Researcher: The target is a CDGSH iron-sulfur domain-containing protein from Actinomycetota, possibly just one domain: MGVTSITPYRDGPLLVRGDFTLQDQDGNEIDPGRDTVALCRCGKSRMRPFCDGSHKLIGFRAPSGREGGRESPSGSAVPG

The starting binder is a nanobody: EVQLVESGGGLVQAGGSLRLSCVASGIDDDEFFLAWYRQPPGNERDWVATIFDTFPREADSVKGRFTVSRDNAKNTLYLQMNSLEPEDTATYYCWDILDGIWGQGTLVTVSS

Backbone model:
């Protein structure tokens, strides 16, 4: 059993590498025909579940990491 | 450094055929995610075709006439264009889906 990684590309797809199985909701295997896949996050790909680049065309915005307060303001903008 | 070089464009009679090539350099084999777009004169760029190894997809306007294919060994994306119509006249671009990088384009002119 290998390791699987999933990397959300900033403003783009989920990039899946390693050892994994892709299935539809009924458990039927979907063969992507390659080892690394790019999965649509923007909802507008013509090739769902796979990315077709639509995220760039529609200006899709999403972080690479978790949304929300991971970023601490160093030196605080509050006086003090 | 990623470079995309398109070739194979030119002047062709309606009903004719052309094969376009896009050779990619600076892209790892497992990150080869390229698509064809076209820009007719005076219009916006419009999607033509994409392939992820075994999943070719063509726009409805070209389905049955254009076929996208890939040569993994050469990092090359092809577009076989058959039964060309004057409406297919455009600059055809190769596009790196992941990084948003465009090639310089190759002009296809279809005369009646």
């Amino acid at each position: 059993m290998g390791v699987t990684s999933i990397t959300p590309y900033r403003d783009g797809p989920l990039l899946v590498r390693g050892d994994f199985t892709l299935q539809d909701q009924d458990g039927n295997e979907i063969d992507p025909g390659r080892d690394t896949v790019a999965l649509c996050r923007c909802g507008k790909s013509r090739m769902r579940p796979f990315c077709d680049g639509s995220h760039k065309l529609i200006g899709f915005r999403a972080p690479s990491g978790r949304e929300g307060g991971r970023e601490s303001p160093s030196g605080s903008a509050v006086p003090g | 450094e990623v470079q995309l070089v398109e070739s194979g464009g030119g002047l062709v009679q309606a009903g004719g055929s052309l094969r376009l090539s896009c050779v990619a350099s600076g892209i790892d084999d497992d990150e080869f995610f390229l698509a064809w777009y076209r820009q007719p004169p005076g219009n916006e760029r419009d999607w033509v075709a994409t392939i992820f190894d075994t999943f070719p997809r063509e726009a409805d306007s070209v389905k049955g006439r254009f076929t996208v294919s890939r040569d993994n060994a050469k990092n090359t994306l092809y577009l076989q264009m058959n039964s060309l119509e004057p409406e297919d006249t455009a600059t055809y671009y190769c596009w790196d889906i992941l990084d948003g990088i465009w090639g310089q384009g190759t002009l296809v002119t279809v005369s009646s």

How does it sit?

Modeller: Numbering runs sequentially along each chain, without an antibody scheme. CDR1 meets target Arg17 and the stretch from Arg34 to Ala38. CDR2 lies against target Gly33, Met47 and Phe50, while CDR3 covers target Tyr9, Leu15 and much of Cys51 to Leu57. All structures and binding outcomes here are computed, not measured.

Researcher: Binder Glu31 forms a salt bridge with target Arg17, and binder Thr54 rests on target Gly33. Say we introduce E31D and T54S. Gain, loss, or no real change?

Modeller: A predicted loss. Both side chains shrink, but the pose is too uncertain to show why that matters.

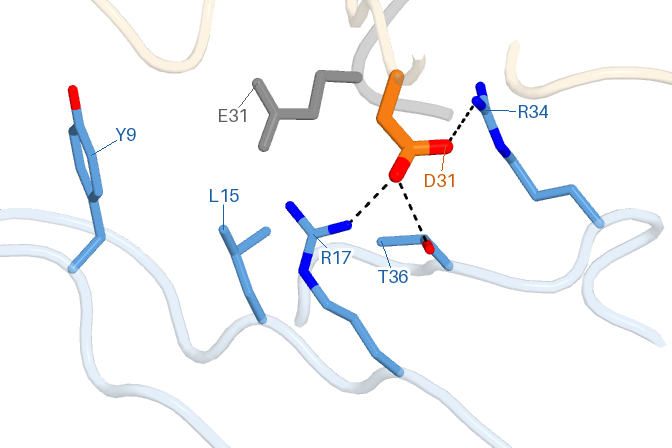
E31D near target Arg17 and Thr36, with the old side chain gray, the new one orange and target residues blue. The close-ups each come from a single predicted structure, whose polar contacts are dashed; some don't hold up in repeat predictions, and the text doesn't count them.

Researcher: Binder Phe32 hydrogen-bonds through its backbone to target Arg34, and binder Gly100 grazes target Lys56. Does the F32L, G100R candidate lose affinity?

Modeller: No, predicted affinity is about preserved, though the placement is unreliable. A backbone bond need not depend on the side chain, which may explain the tolerance. Neither mutation is kept.

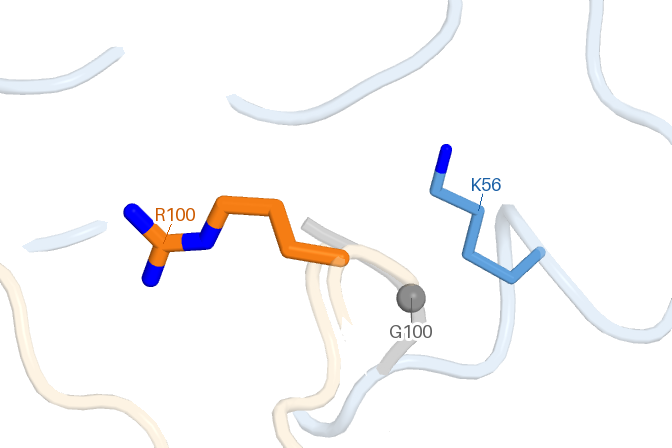
G100R beside target Lys56, laid onto the earlier design's pose.

Researcher: How is binding affected by E31D with I97H? Binder Glu31 pairs with target Arg17, and binder Ile97 lies against target Cys51, Asp52 and Gly53.

Modeller: Negatively, in the prediction, with no dependable pose. A polar ring may fit worse than isoleucine, but the two mutations cannot be separated.

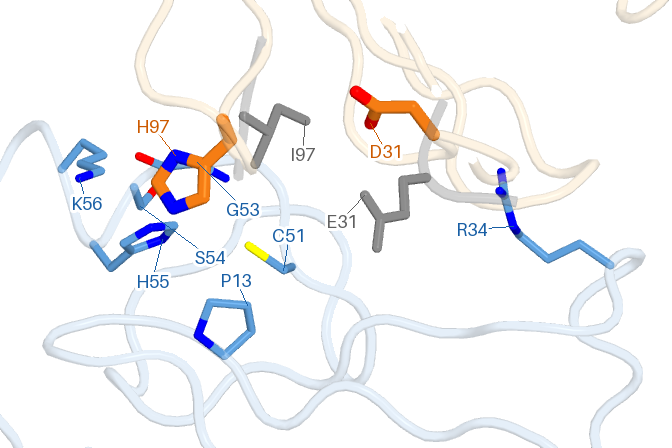
I97H and E31D, laid onto the earlier pose, with target Arg34, Cys51 and Gly53.

Researcher: Binder Phe33 contacts target Arg34, Val37 and Ala38, and binder Trp95 covers target Gly53, Lys56 and Leu57. Is F33E with W95S an upgrade?

Modeller: No, it's a predicted downgrade. The new contacts are unresolved, but removing two aromatic rings probably sacrifices nonpolar packing.

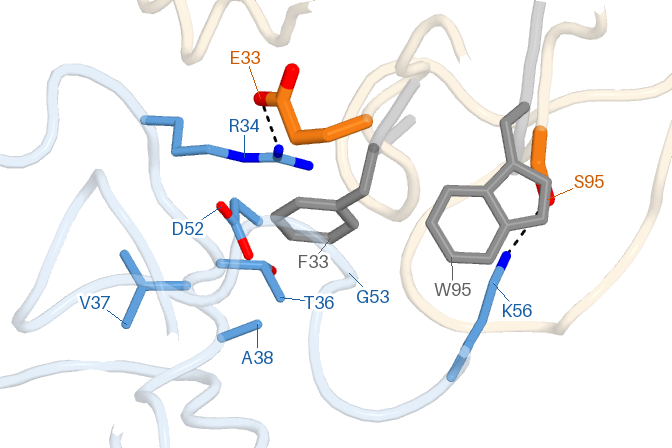
F33E and W95S with target Val37, Ala38, Gly53 and Lys56.

Researcher: Take the same Phe33, plus binder Thr54 beside target Gly33. After F33K and T54I, does the binder attach better?

Modeller: No, it is expected to attach less well, in an uncertain position. Charge may be unwelcome beside target Val37 and Ala38, though Ile54 could contribute.

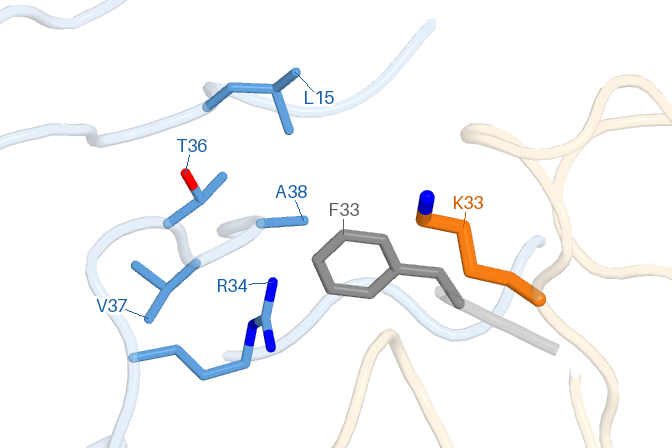
F33K near target Arg34, Val37 and Ala38.

Researcher: Estimate whether E31R with T54S improves, impairs or maintains binding. These replace the partners of target Arg17 and Gly33.

Modeller: It likely improves, and this candidate becomes the current lead. Binder Arg31 and Asp99 now hydrogen-bond to target Tyr9, and binder Asp30 meets target Thr36. Binder Ser54 skims target Asp31 to Gly33, while binder Asp53 leaves that glycine. The first candidate also had Ser54, so arginine outperforms aspartate in this background, perhaps by reaching Tyr9.

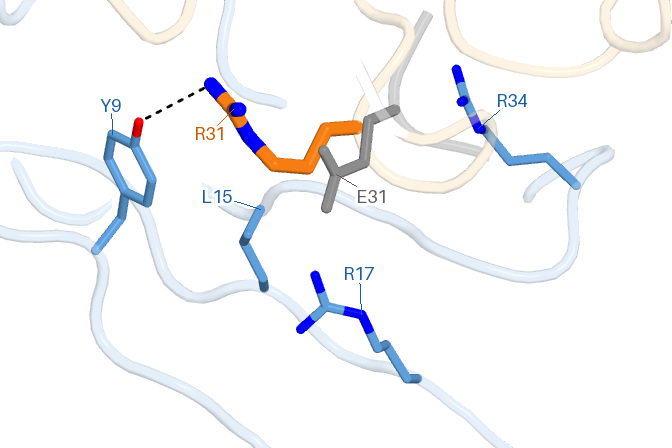
E31R with target Tyr9, Leu15 and Arg17.

Researcher: Binder Arg31 bonds to target Tyr9. Binder Leu98 nestles against target Tyr9, Pro13 and Leu15, with a backbone bond to target His55. What do R31P and L98N bring?

Modeller: A large predicted loss, without a trustworthy pose. Proline cannot supply arginine's hydrogen bond, and asparagine is a polar substitute on a greasy patch. Either could be responsible.

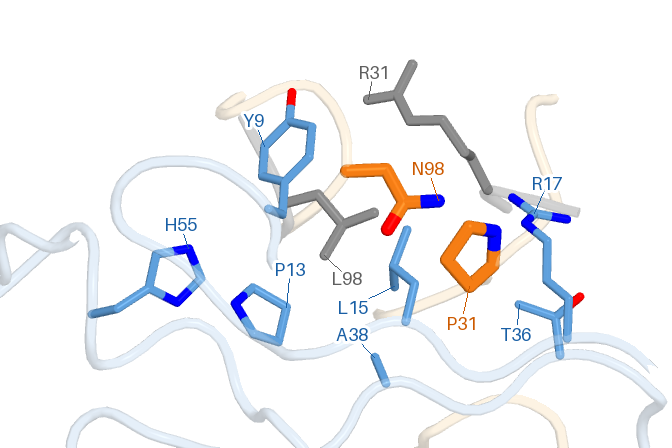
L98N and R31P with target Tyr9, Pro13, Leu15 and Arg17.

Researcher: Binder Asp29 brushes target Arg34, and binder Phe33 sits against target Arg34 and Thr36 to Ala38. Does the D29Y, F33Y candidate lose affinity?

Modeller: Yes, predicted affinity falls. Tyr33's hydroxyl might be hard to accommodate, but the geometry is unclear and Tyr29 may matter too.

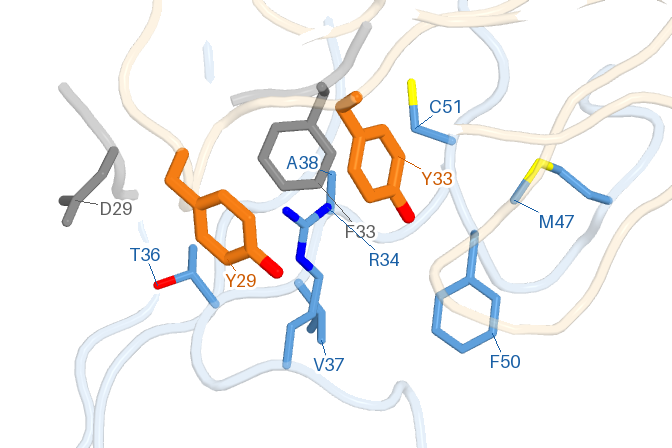
F33Y and D29Y with target Arg34, Val37 and Ala38.

Researcher: Binder Arg57 leans on target Met47, and binder Asp99 touches and hydrogen-bonds to target Tyr9. How is binding affected by R57Y with D99N?

Modeller: Very negatively, by prediction. No reliable arrangement emerges, so a disturbance at either contact is only a guess.

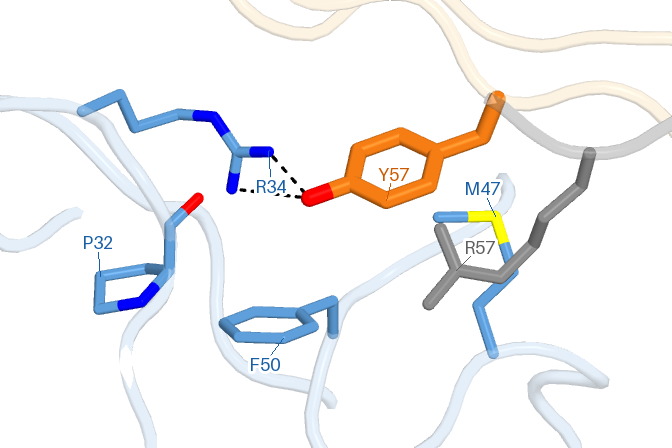
R57Y near target Met47 and Phe50.

Researcher: Binder Ser54 only skims target Asp31, Pro32 and Gly33. Is S54N an upgrade over the current lead?

Modeller: No, it's a computed downgrade. The pose is doubtful, but this mutation stands alone, and a small side chain may simply fit this loop better.

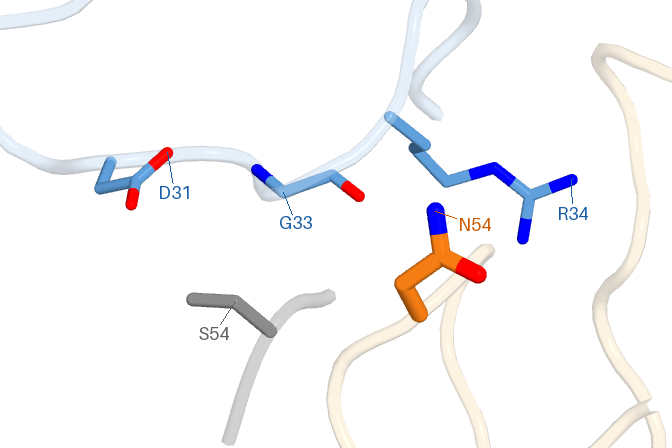
S54N, laid onto the earlier pose, near target Asp31, Gly33 and Arg34.

Researcher: Binder Phe33 lies by target Val37 and Ala38. Binder Phe52 touches target Met47 and makes a backbone bond to target Arg34. After F33Y and F52Y, is attachment better?

Modeller: No, it is predicted to be far weaker, with unresolved contacts. Both gain hydroxyls, which are costly if buried without partners. Tyr33 recurs in weaker candidates, but never alone.

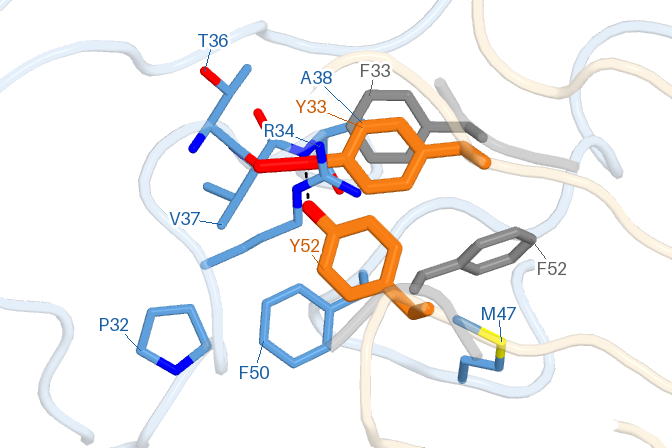
F33Y and F52Y with target Arg34, Val37, Met47 and Phe50.

Researcher: Estimate the effect of R57L alone, where binder Arg57 meets target Met47.

Modeller: It likely impairs binding severely, leaving no credible pose. Leucine might seem a natural partner for methionine, so the known contact doesn't explain this. Arginine's length or charge may matter, which would also fit the Tyr57 result.

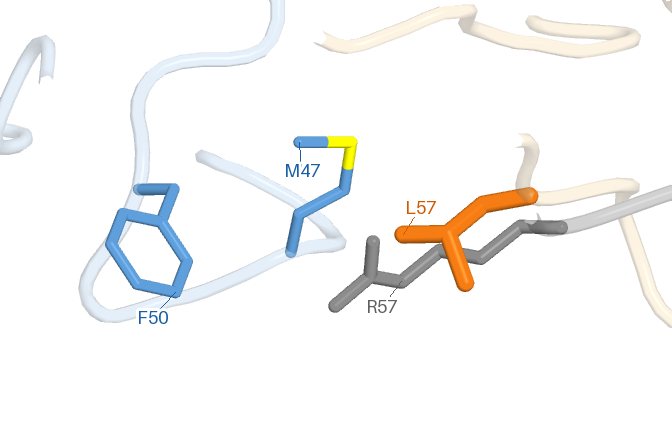
R57L beside target Met47 and Phe50.

Researcher: Binder Thr50 touches target Met47, and binder Leu98 covers target Tyr9, Pro13 and Leu15. Say we introduce T50L and L98D. Gain or loss?

Modeller: A large predicted loss, with the placement in doubt. As with Asn98, a polar group may suit that patch poorly, although the bulkier Leu50 could also interfere.

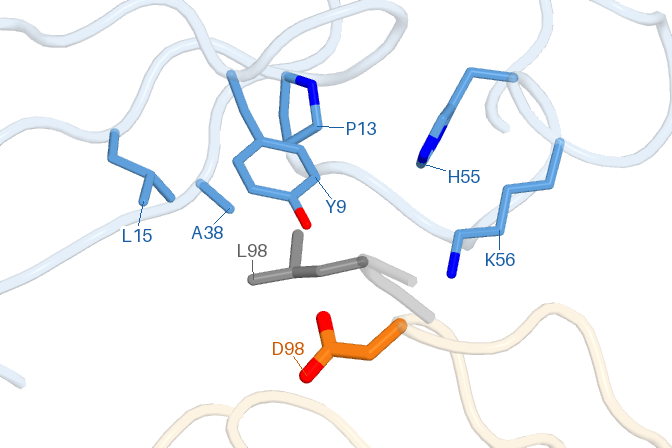
L98D with target Tyr9, Pro13, Leu15 and His55.

Researcher: Binder Asp30 salt-bridges to target Arg17 and touches target Thr36. Binder Phe52 contacts target Met47 and, through its backbone, target Arg34. Does the D30Q, F52P candidate lose affinity?

Modeller: No, predicted affinity rises greatly, making it the current lead. Binder Gln30 merely brushes target Arg34 to Thr36, while binder Pro52 fits against target Met47 and Phe50. Binder Trp47 gains contact with target Met47, and binder Ser54 with target Asp31. Proline may shape CDR2 favorably, though neither mutation is isolated. The gain comes despite a lost salt bridge and binder Arg31 now lying near the like-charged target Arg17.

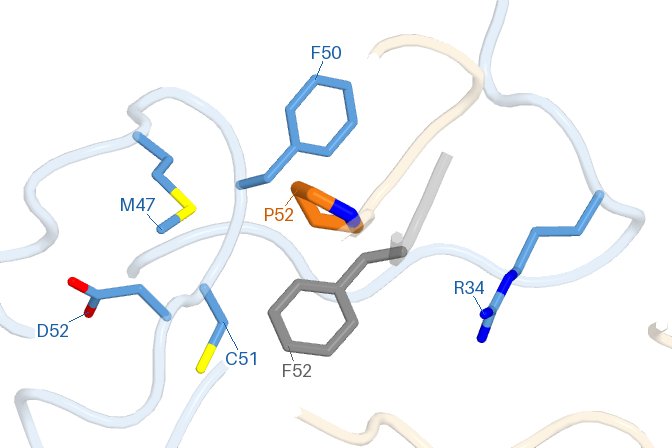
F52P with target Arg34, Met47 and Phe50.

Researcher: Binder Phe32 has its backbone bond to target Arg34, and binder Asp53 rests against target Pro32 and Phe50. How is binding affected by F32I with D53Q?

Modeller: The predicted effect is strongly negative. Binder Ile32 keeps the bond, and binder Gln53 touches target Arg34, Val37 and Phe50. Other contacts appear, including a salt bridge from binder Asp28 to target Arg17. However, binder Trp47, Pro52 and Ser54 lose target Met47, Phe50 and Asp31, respectively. Disturbed packing around CDR2 may outweigh the additions.

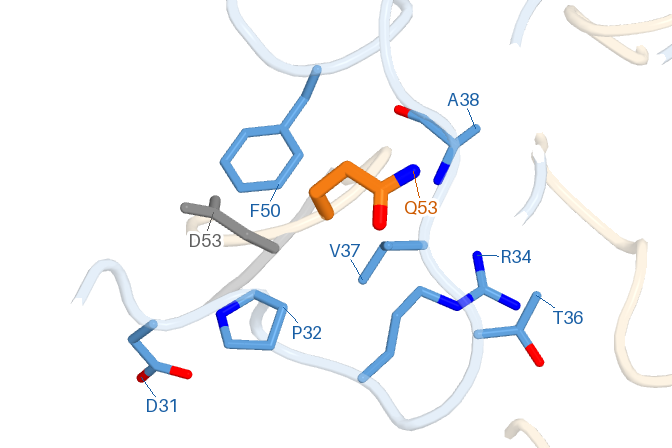
D53Q with target Pro32, Arg34, Val37 and Phe50.

Researcher: Binder Arg31 presses against target Arg17, positive beside positive. Is R31D an upgrade?

Modeller: Yes, it's a predicted upgrade, and is kept. Binder Asp31 salt-bridges to target Arg17, and touches and hydrogen-bonds to target Thr36. Repulsion plausibly turns into attraction. Aspartate here featured in weaker candidates earlier, so its value seems to depend on Gln30, Pro52 or both.

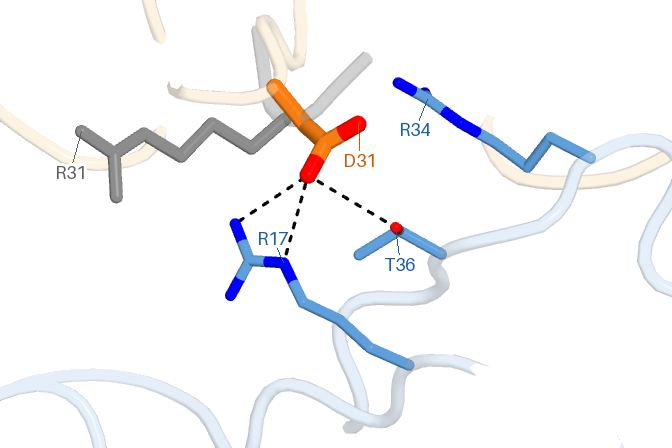
R31D with target Arg17, Arg34 and Thr36.

Researcher: Which design comes out best overall?

Modeller: That last candidate, carrying D30Q, E31D, F52P and T54S. It has a confidently modelled interface and far better predicted binding than the start: EVQLVESGGGLVQAGGSLRLSCVASGIDDQDFFLAWYRQPPGNERDWVATIPDSFPREADSVKGRFTVSRDNAKNTLYLQMNSLEPEDTATYYCWDILDGIWGQGTLVTVSS

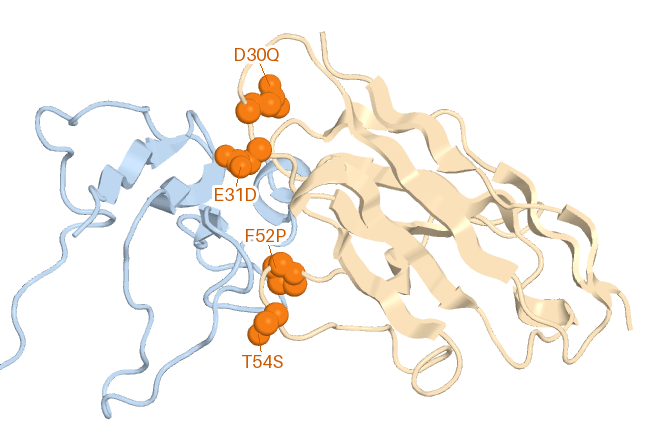
The final complex, target pale blue and binder pale orange, with side chains that differ from the start as orange spheres.

Researcher: What does this target want from a binder?

Modeller: The predictions favor nonpolar packing edged by polar contacts. Binder Phe33 covers target Val37 and Ala38, binder Leu98 covers target Tyr9, Pro13 and Leu15, and binder Trp95 and Ile97 lie along the target's Cys51 to Leu57 segment. Binder Trp47, Thr50, Pro52 and Arg57 surround target Met47.

At the edges, they favor binder Asp31 facing target Arg17, given Gln30 and Pro52, along with a small Ser54 against target Asp31 and binder Asp99 bonding to target Tyr9.

They argue against leucine at binder position 57 and asparagine at 54. Polar or charged replacements at 33, 95, 97 and 98 also look unfavorable, though that evidence comes only from paired mutations.